The starting design is a 70-residue helical minibinder that rests against TsaE, a tRNA threonylcarbamoyladenosine biosynthesis protein from Halanaerobium.

Target sequence: MTREELKFISSSAEQSIEFAKKIAAYLDPPSLILLKGELGSGKTLMAQGIASALGYEDEVTSPTFNLVQEYRAAQEIIHMDLYRLDKSEELIEIGFEDYLNRDAVILIEWPEIALSLIPADFIFIEIIKKTNDKREIIISGEGKKAERLVERLFKNVNSRD

Starting binder: MEELKRQIEKRIAFLKELAEKSTMKERHMGMTELLEEEAKEAIEKGDEKGVKAKIVASYIFAAEFRKYLQ

Backbone model:
């Protein structure tokens, strides 16, 4: 497949969560997932769907205050929200690179401050608000794991029989 | 370095394709060309971290460009 992106139109929070669960089914941990979207676009709903599919049974909320939240399930999940950071140097103080080395599924909301520290091996999820409850969810990624995930998702969406 | 070079070159080509469709074409093409220039400089220096940063930045650029597609 020459196209590197998969686009999905979600009409509800439920559809967004179910799509996130499909993404989780094809993860090959350790995995790094970058979540991009405007405030209220549904980044945390995507995080909830992924965490739920990996066995985390409690509610997921954005870790805006503490920057990093760890969820203990069959698969370790690390959820970060970097929105409030001003400088990439602050990432050293919270041990960002140490988290990147964990055998975990890592979800990063607002990844822009961390660009210089992110390896070229990640899944990128962009969420674009449309009208009402509609969202366009675009999945892409860098590295072999992400490329396989996008390809497998695309084949399953377009599968006949 | 050779794999990183292939990765960023692929991203630059994709960004140019998006910029061509943008209502902000000149701005977005200029942003892409600057990213390309910076990536070439990082490659010449053997700065793998610099190239990786440009690869990730290309995903942020693509997200910005999509706000302005026709």
């Amino acid at each position: 497949m020459t196209r590197e992106e998969l686009k999905f139109i979600s009409s509800s929070a439920e559809q967004s969560i179910e799509f996130a669960k499909k993404i989780a089914a094809y993860l090959d941990p350790p995995s790094l997932i970058l979540l991009k979207g405007e405030l209220g676009s549904g980044k945390t709903l995507m995080a909830q769907g992924i965490a739920s599919a990996l066995g985390y049974e409690d509610e997921v909320t954005s870790p805006t205050f503490n920057l990093v939240q760890e969820y203990r399930a069959a698969q370790e999940i690390i959820h970060m929200d970097l929105y409030r950071l001003d400088k990439s140097e602050e990432l050293i103080e919270i041990g960002f690179e140490d988290y990147l080395n964990r055998d975990a599924v890592i979800l990063i909301e607002w990844p822009e401050i961390a660009l210089s520290l992110i390896p070229a091996d990640f899944i990128f999820i962009e969420i674009i608000k449309k009208t009402n409850d509609k969202r366009e969810i675009i999945i892409s990624g860098e590295g072999k794991k992400a490329e396989r995930l996008v390809e497998r998702l695309f084949k399953n969406v377009n599968s006949r029989d | 370095m050779e794999e990183l070079k292939r990765q960023i070159e692929k991203r630059i080509a994709f960004l140019k394709e998006l910029a061509e469709k943008s209502t902000m074409k000149e701005r977005h093409m200029g942003m892409t060309e600057l990213l390309e220039e910076e990536a070439k400089e990082a490659i010449e220096k053997g700065d793998e971290k610099g190239v990786k940063a440009k690869i990730v930045a290309s995903y942020i650029f693509a997200a910005e460009f999509r706000k302005y597609l026709q």

Helix 3 of the binder lies across the target's strands and an adjoining loop, while helix 1 reaches target E4, E5 and E142. All structures here are computed, and every verdict on binding is a prediction from a modelled interface, not a measurement. Each mutant is compared with the parent sequence, meaning the best design so far.

## A63E

Q: What does A63E do in helix 3?

A: It is predicted to weaken binding greatly. Binder A63 fits against target K36 and E126, whereas the mutant finds no reliable placement. Glutamate probably crowds this spot and repels E126.

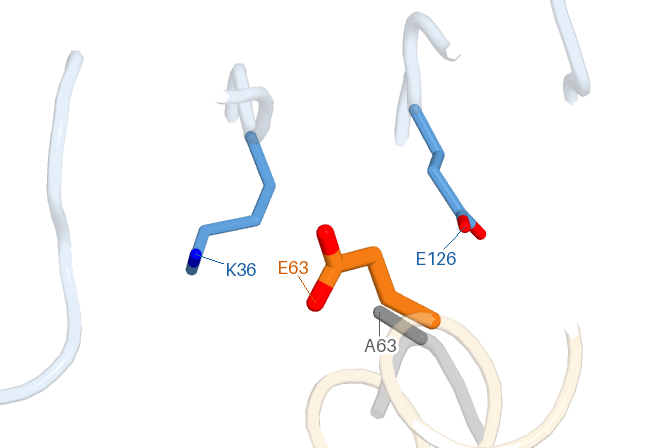
A63E beside target K36 and E126, with the old side chain gray, the new one orange and target residues blue. Each close-up shows one of several predicted models, with close polar atoms joined by dashes; the text goes by what most predictions agree on, which may be fewer bonds.

## Q7N

Q: Does the shorter amide of Q7N matter in helix 1?

A: Predicted binding is about the same. Either amide touches target E142 and hydrogen-bonds to it, and a little extra packing elsewhere brings no clear benefit. Glutamine stays.

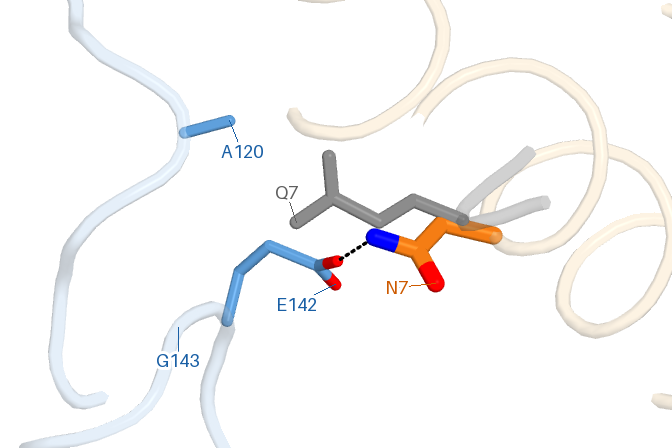
Q7N with target A120, E142 and G143.

## Q7R

Q: What about a positive charge there, with Q7R?

A: This mutant is a better predicted binder and becomes the parent sequence. Arginine replaces the hydrogen bond to target E142 with a salt bridge and also bonds to the backbone of target A120. Its charge and reach likely suit this acidic edge.

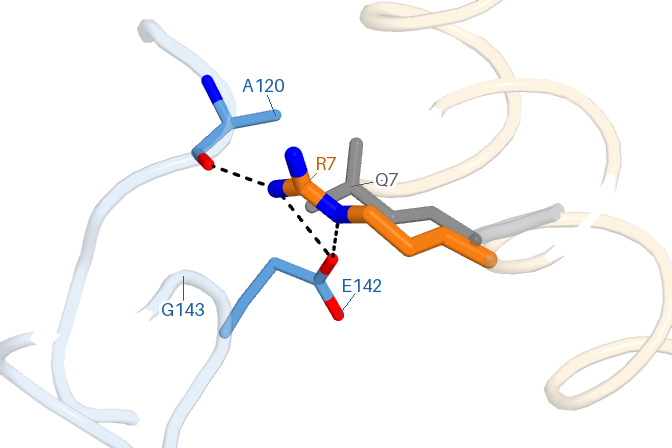
Q7R with target A120, E142 and G143.

## Y59H

Q: How does Y59H fare in helix 3?

A: It is a much poorer predicted binder. Like tyrosine, histidine lies against target F122, F124 and E142 and hydrogen-bonds to E142, and it adds a bond to target S140. Binder R7 trades its bond to target A120 for a salt bridge with target E4. These contacts do not explain so large a drop.

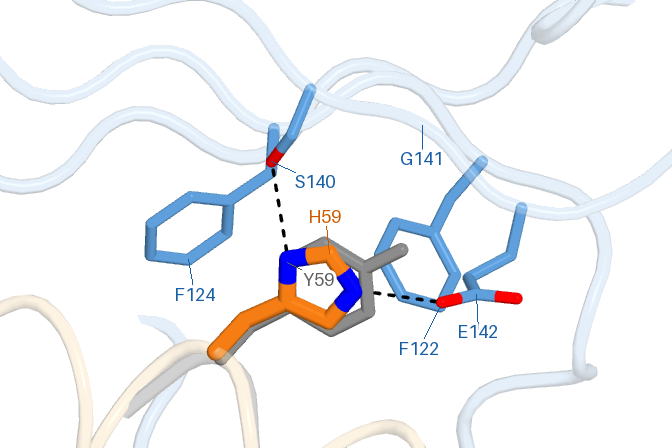
Y59H among target F122, F124, S140 and E142.

## K21E

Q: What follows from reversing a charge in helix 1 with K21E?

A: Predicted binding is essentially unchanged, and the change is not kept. Neither side chain makes lasting contact with the target.

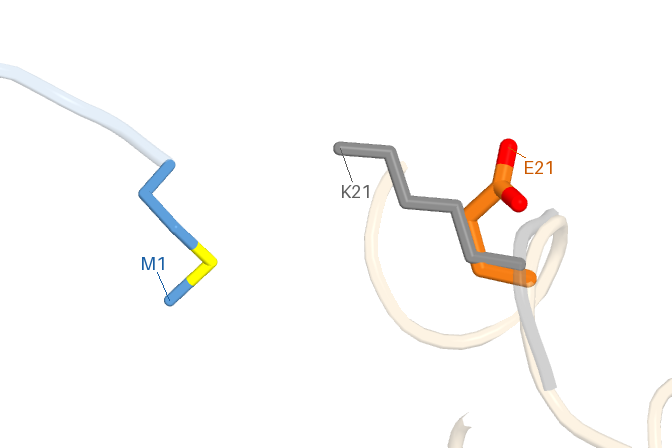
K21E with target M1.

## E17V

Q: And E17V, in the same helix?

A: It leaves predicted binding about level, so the parent sequence stands. Glutamate only grazes target M1 and valine has no regular partner, so little seems to be at stake.

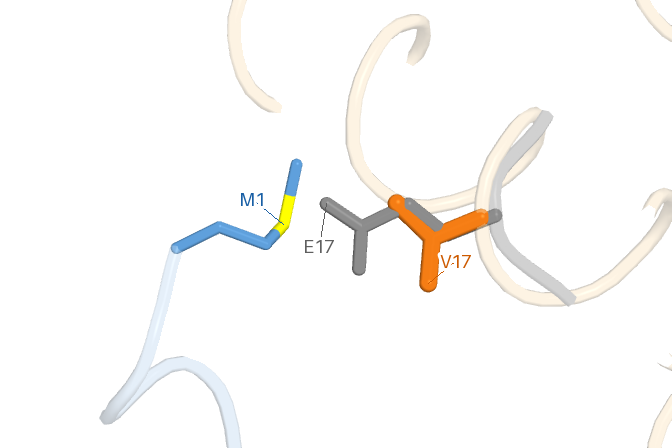
E17V with target M1.

## V56Y

Q: What happens when V56Y puts a ring on helix 3?

A: The change is predicted to weaken binding. Valine touches target L115, I118 and F122; tyrosine also reaches target L34 and F124 and hydrogen-bonds to the P111 backbone. However, binder R7 loses its bond to target A120, and binder I60 loses touch with target L115. Fitting a polar hydroxyl into this hydrophobic pocket may cost more than it returns.

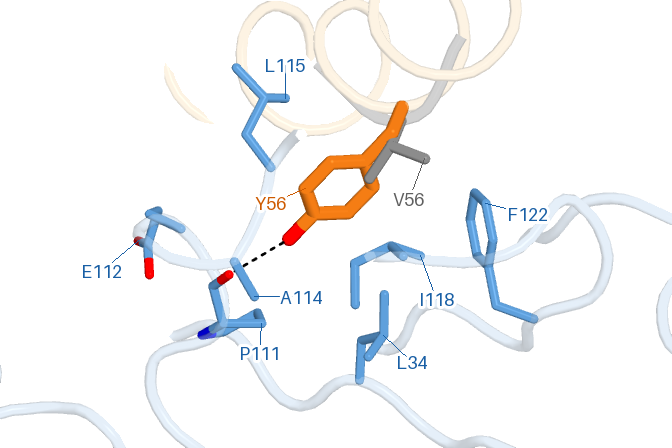
V56Y among target L34, P111, L115, I118 and F122.

## Y59E

Q: What is the effect of an acid in helix 3, as in Y59E?

A: The mutant is a far poorer predicted binder, with no dependable bound arrangement. It removes the ring that covers target F122 and F124, and probably sets a negative charge against target E142.

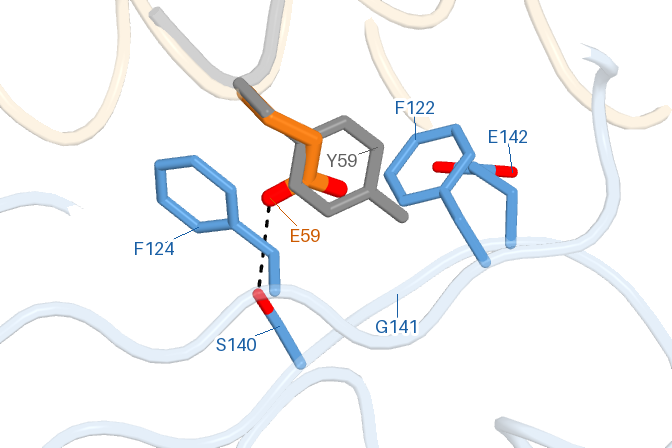
Y59E with target F122, F124 and E142.

## Y59H and A63N

Q: How do Y59H and A63N behave together?

A: They are predicted to weaken binding sharply. In the parent sequence these positions meet target F122, F124, E142, K36 and E126, but the mutant cannot be placed with confidence. Y59H alone is already costly, so asparagine's share is unclear.

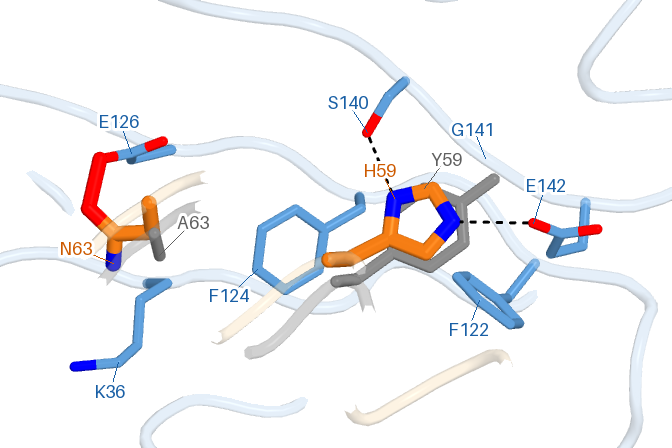
Y59H and A63N with target K36, F122, F124, E126 and E142.

## Y59H and A63S

Q: What if Y59H comes with A63S?

A: The result is a poorer predicted binder, and neither change is kept. Histidine retains tyrosine's partners and adds target S140 and G141. Serine stays against target K36 and hydrogen-bonds to target E126, which alanine simply touches. The loss is smaller than with Y59H alone, perhaps thanks to that bond.

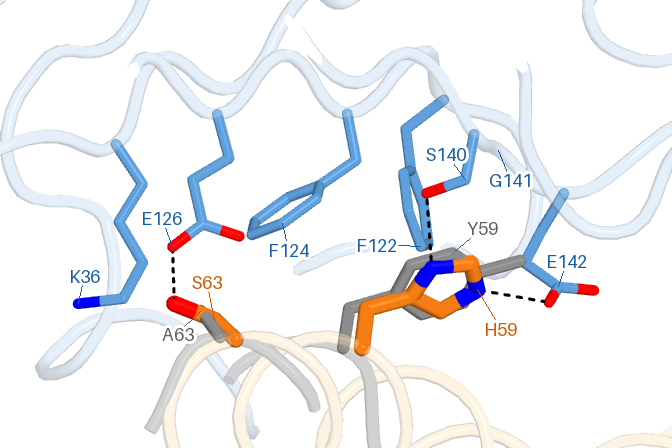
Y59H and A63S with target K36, E126, S140 and E142.

## R66H

Q: What does R66H do near the end of helix 3?

A: It is predicted to strengthen binding and joins Q7R in the parent sequence. Arginine forms salt bridges with target E5 and E126 and leans on target I128 and I138. Histidine hydrogen-bonds to both acids and rests against E126 and I138. The compact ring may seat the helix better, as binder A63 shifts from target K36 toward F124.

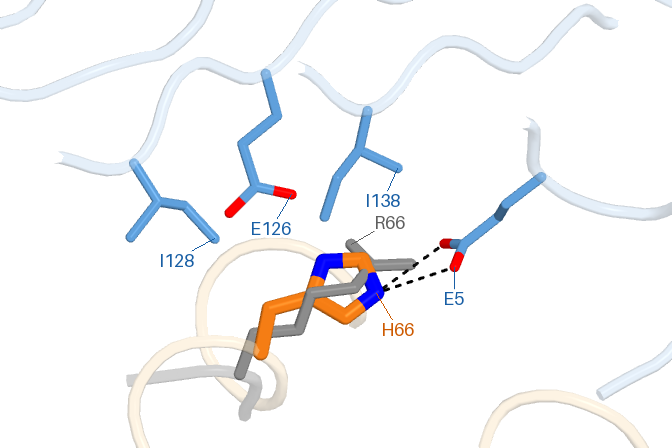
R66H with target E5, E126, I128 and I138.

## V56F and Y59H

Q: What comes of pairing V56F with Y59H?

A: The pair makes a better predicted binder, and both changes are carried forward. Phenylalanine keeps valine's partners and extends to target L34, P111, E112 and F124, filling the pocket without a hydroxyl. Histidine hydrogen-bonds to target S140 and E142, though tyrosine's bond to the G141 backbone goes. Binder R6 and R7 gain salt bridges with target E147 and E4, respectively. This mutant alone cannot divide the credit.

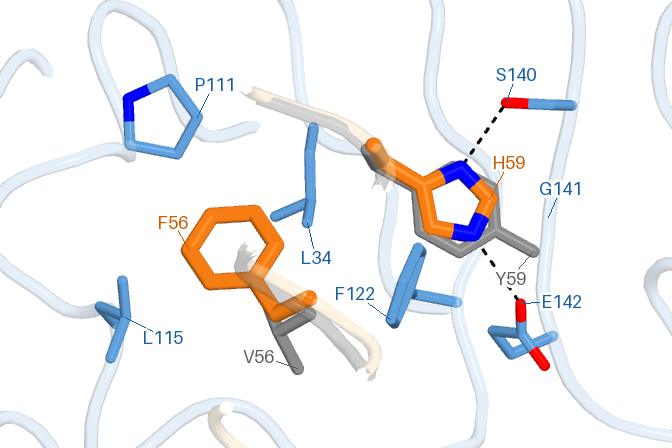
V56F and Y59H with target L34, P111, L115, F122, S140 and E142.

## R11M

Q: How does R11M in helix 1 turn out?

A: It is predicted to weaken binding substantially. Arginine forms a salt bridge with target E4, while methionine merely brushes target E4 and E142. Binder A53 and H59 also lose some packing, suggesting that the charge pair steadies the wider interface.

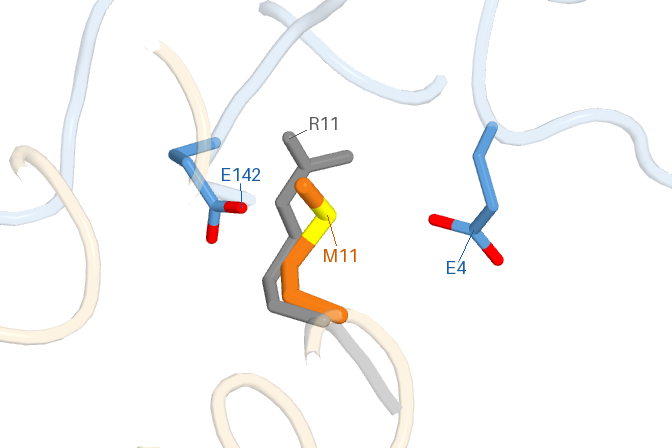
R11M with target E4 and E142.

## R7K and R11F

Q: What about R7K together with R11F?

A: This is a much poorer predicted binder. The arginines' salt bridges to target E4 and E142 vanish, neither replacement holds a contact, and the binder sits differently. Lysine's charge is apparently not enough here, though its effect is not isolated.

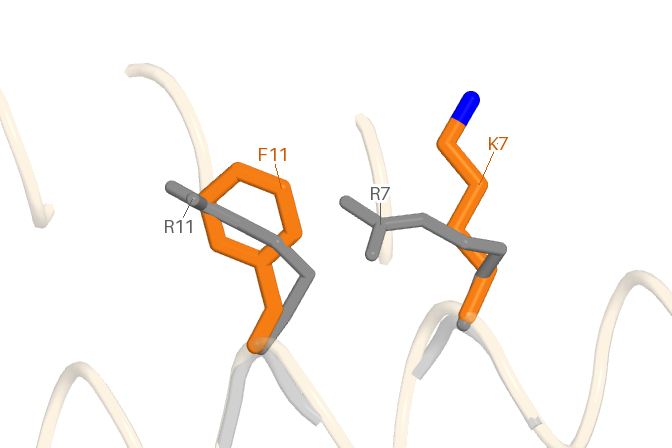
R7K and R11F, with the old binder laid onto the new pose and no target residue near enough to draw.

## R7H and H66Y

Q: What do R7H in helix 1 and H66Y in helix 3 do together?

A: They are predicted to weaken binding severely, and no trustworthy complex emerges. Losing the salt bridges from binder R7 to target E4 and E142 could be responsible, as could a larger ring beside target E5 and E126.

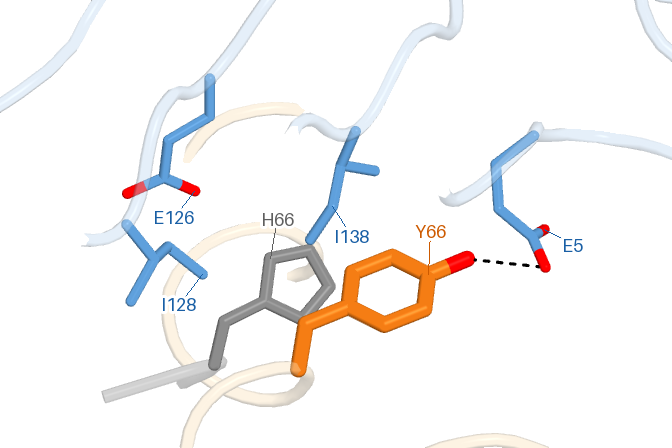
H66Y with target E5, E126, I128 and I138.

## F56V

Q: What happens when F56V restores the original valine?

A: The mutant is a far poorer predicted binder. Contact shrinks to target L115, I118 and F122, and binder R6 and R7 lose their bridges to target E147 and E4. This isolates the value of binder F56 when H59 is present, probably from filling the pocket.

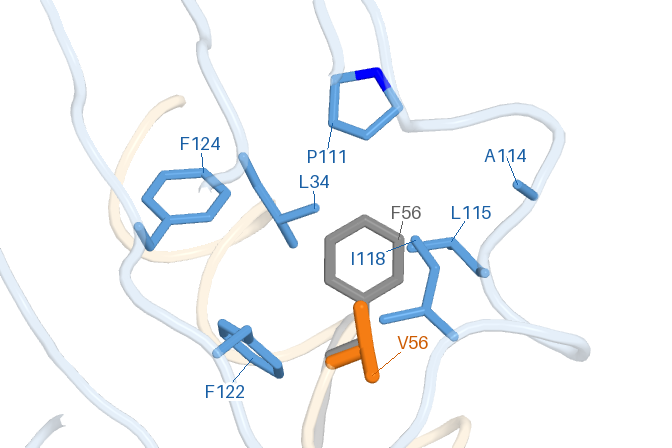
F56V among target L34, P111, L115, I118, F122 and F124.

## F61S

Q: How does F61S, further along helix 3, compare?

A: Predicted binding hardly moves, and phenylalanine stays. Although this helix lies on the target, neither residue at this position consistently touches it.

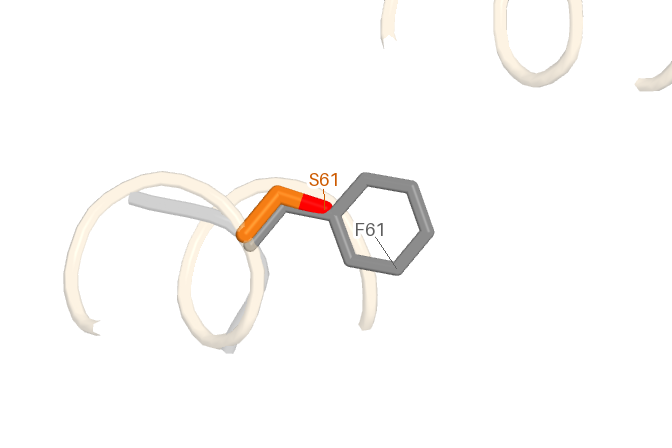
F61S, with no target residue near enough to draw.

## F56M

Q: What does the flexible side chain of F56M do?

A: It is predicted to weaken binding. Methionine meets target L115, I118 and F122 but misses L34, P111, E112 and F124. Hydrophobicity alone seems not to replace the breadth of a flat ring.

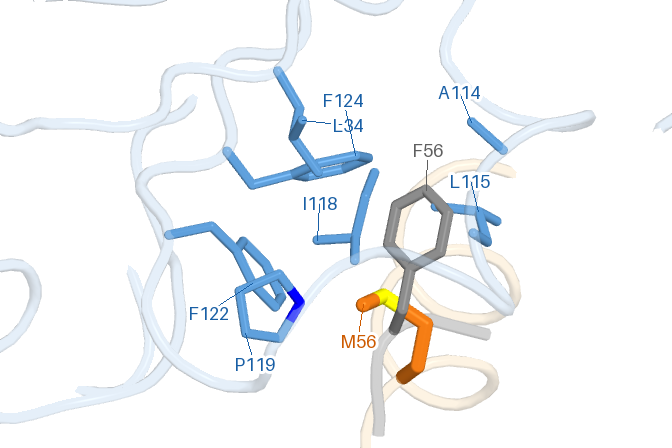
F56M among target L34, L115, I118, F122 and F124.

## The final design

The best design carries Q7R, V56F, Y59H and R66H. It is a far better predicted binder than the start, with a confidently modelled interface.

Final binder: MEELKRRIEKRIAFLKELAEKSTMKERHMGMTELLEEEAKEAIEKGDEKGVKAKIFASHIFAAEFHKYLQ

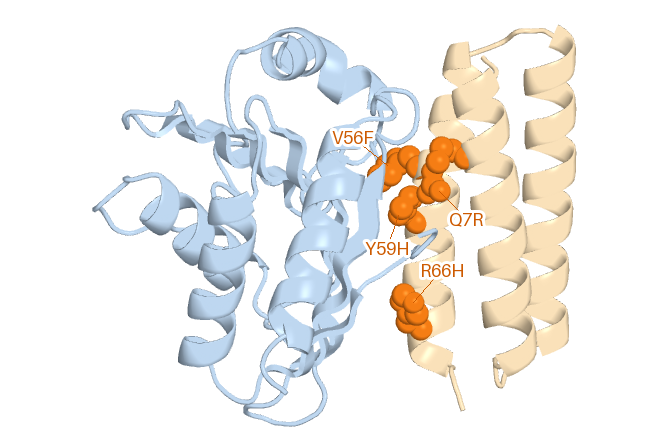
The final complex, with the target pale blue, the binder pale orange and side chains that differ from the start as orange spheres.

## What this target wants

The predictions favor phenylalanine at binder position 56, filling the pocket around target L34, L115, I118, F122 and F124. Position 59 suits a ring over the target's strands, with histidine favored only alongside binder F56. Position 63 suits a small side chain, and position 66 a histidine bonding to target E5 and E126. On helix 1, arginines at 7 and 11 are favored opposite the acidic patch of target E4 and E142.

The predictions argue against acids at binder positions 59 and 63, against tyrosine or smaller side chains at 56, and against giving up arginine at 11. Binder positions 17, 21 and 61 make little difference with the changes tried.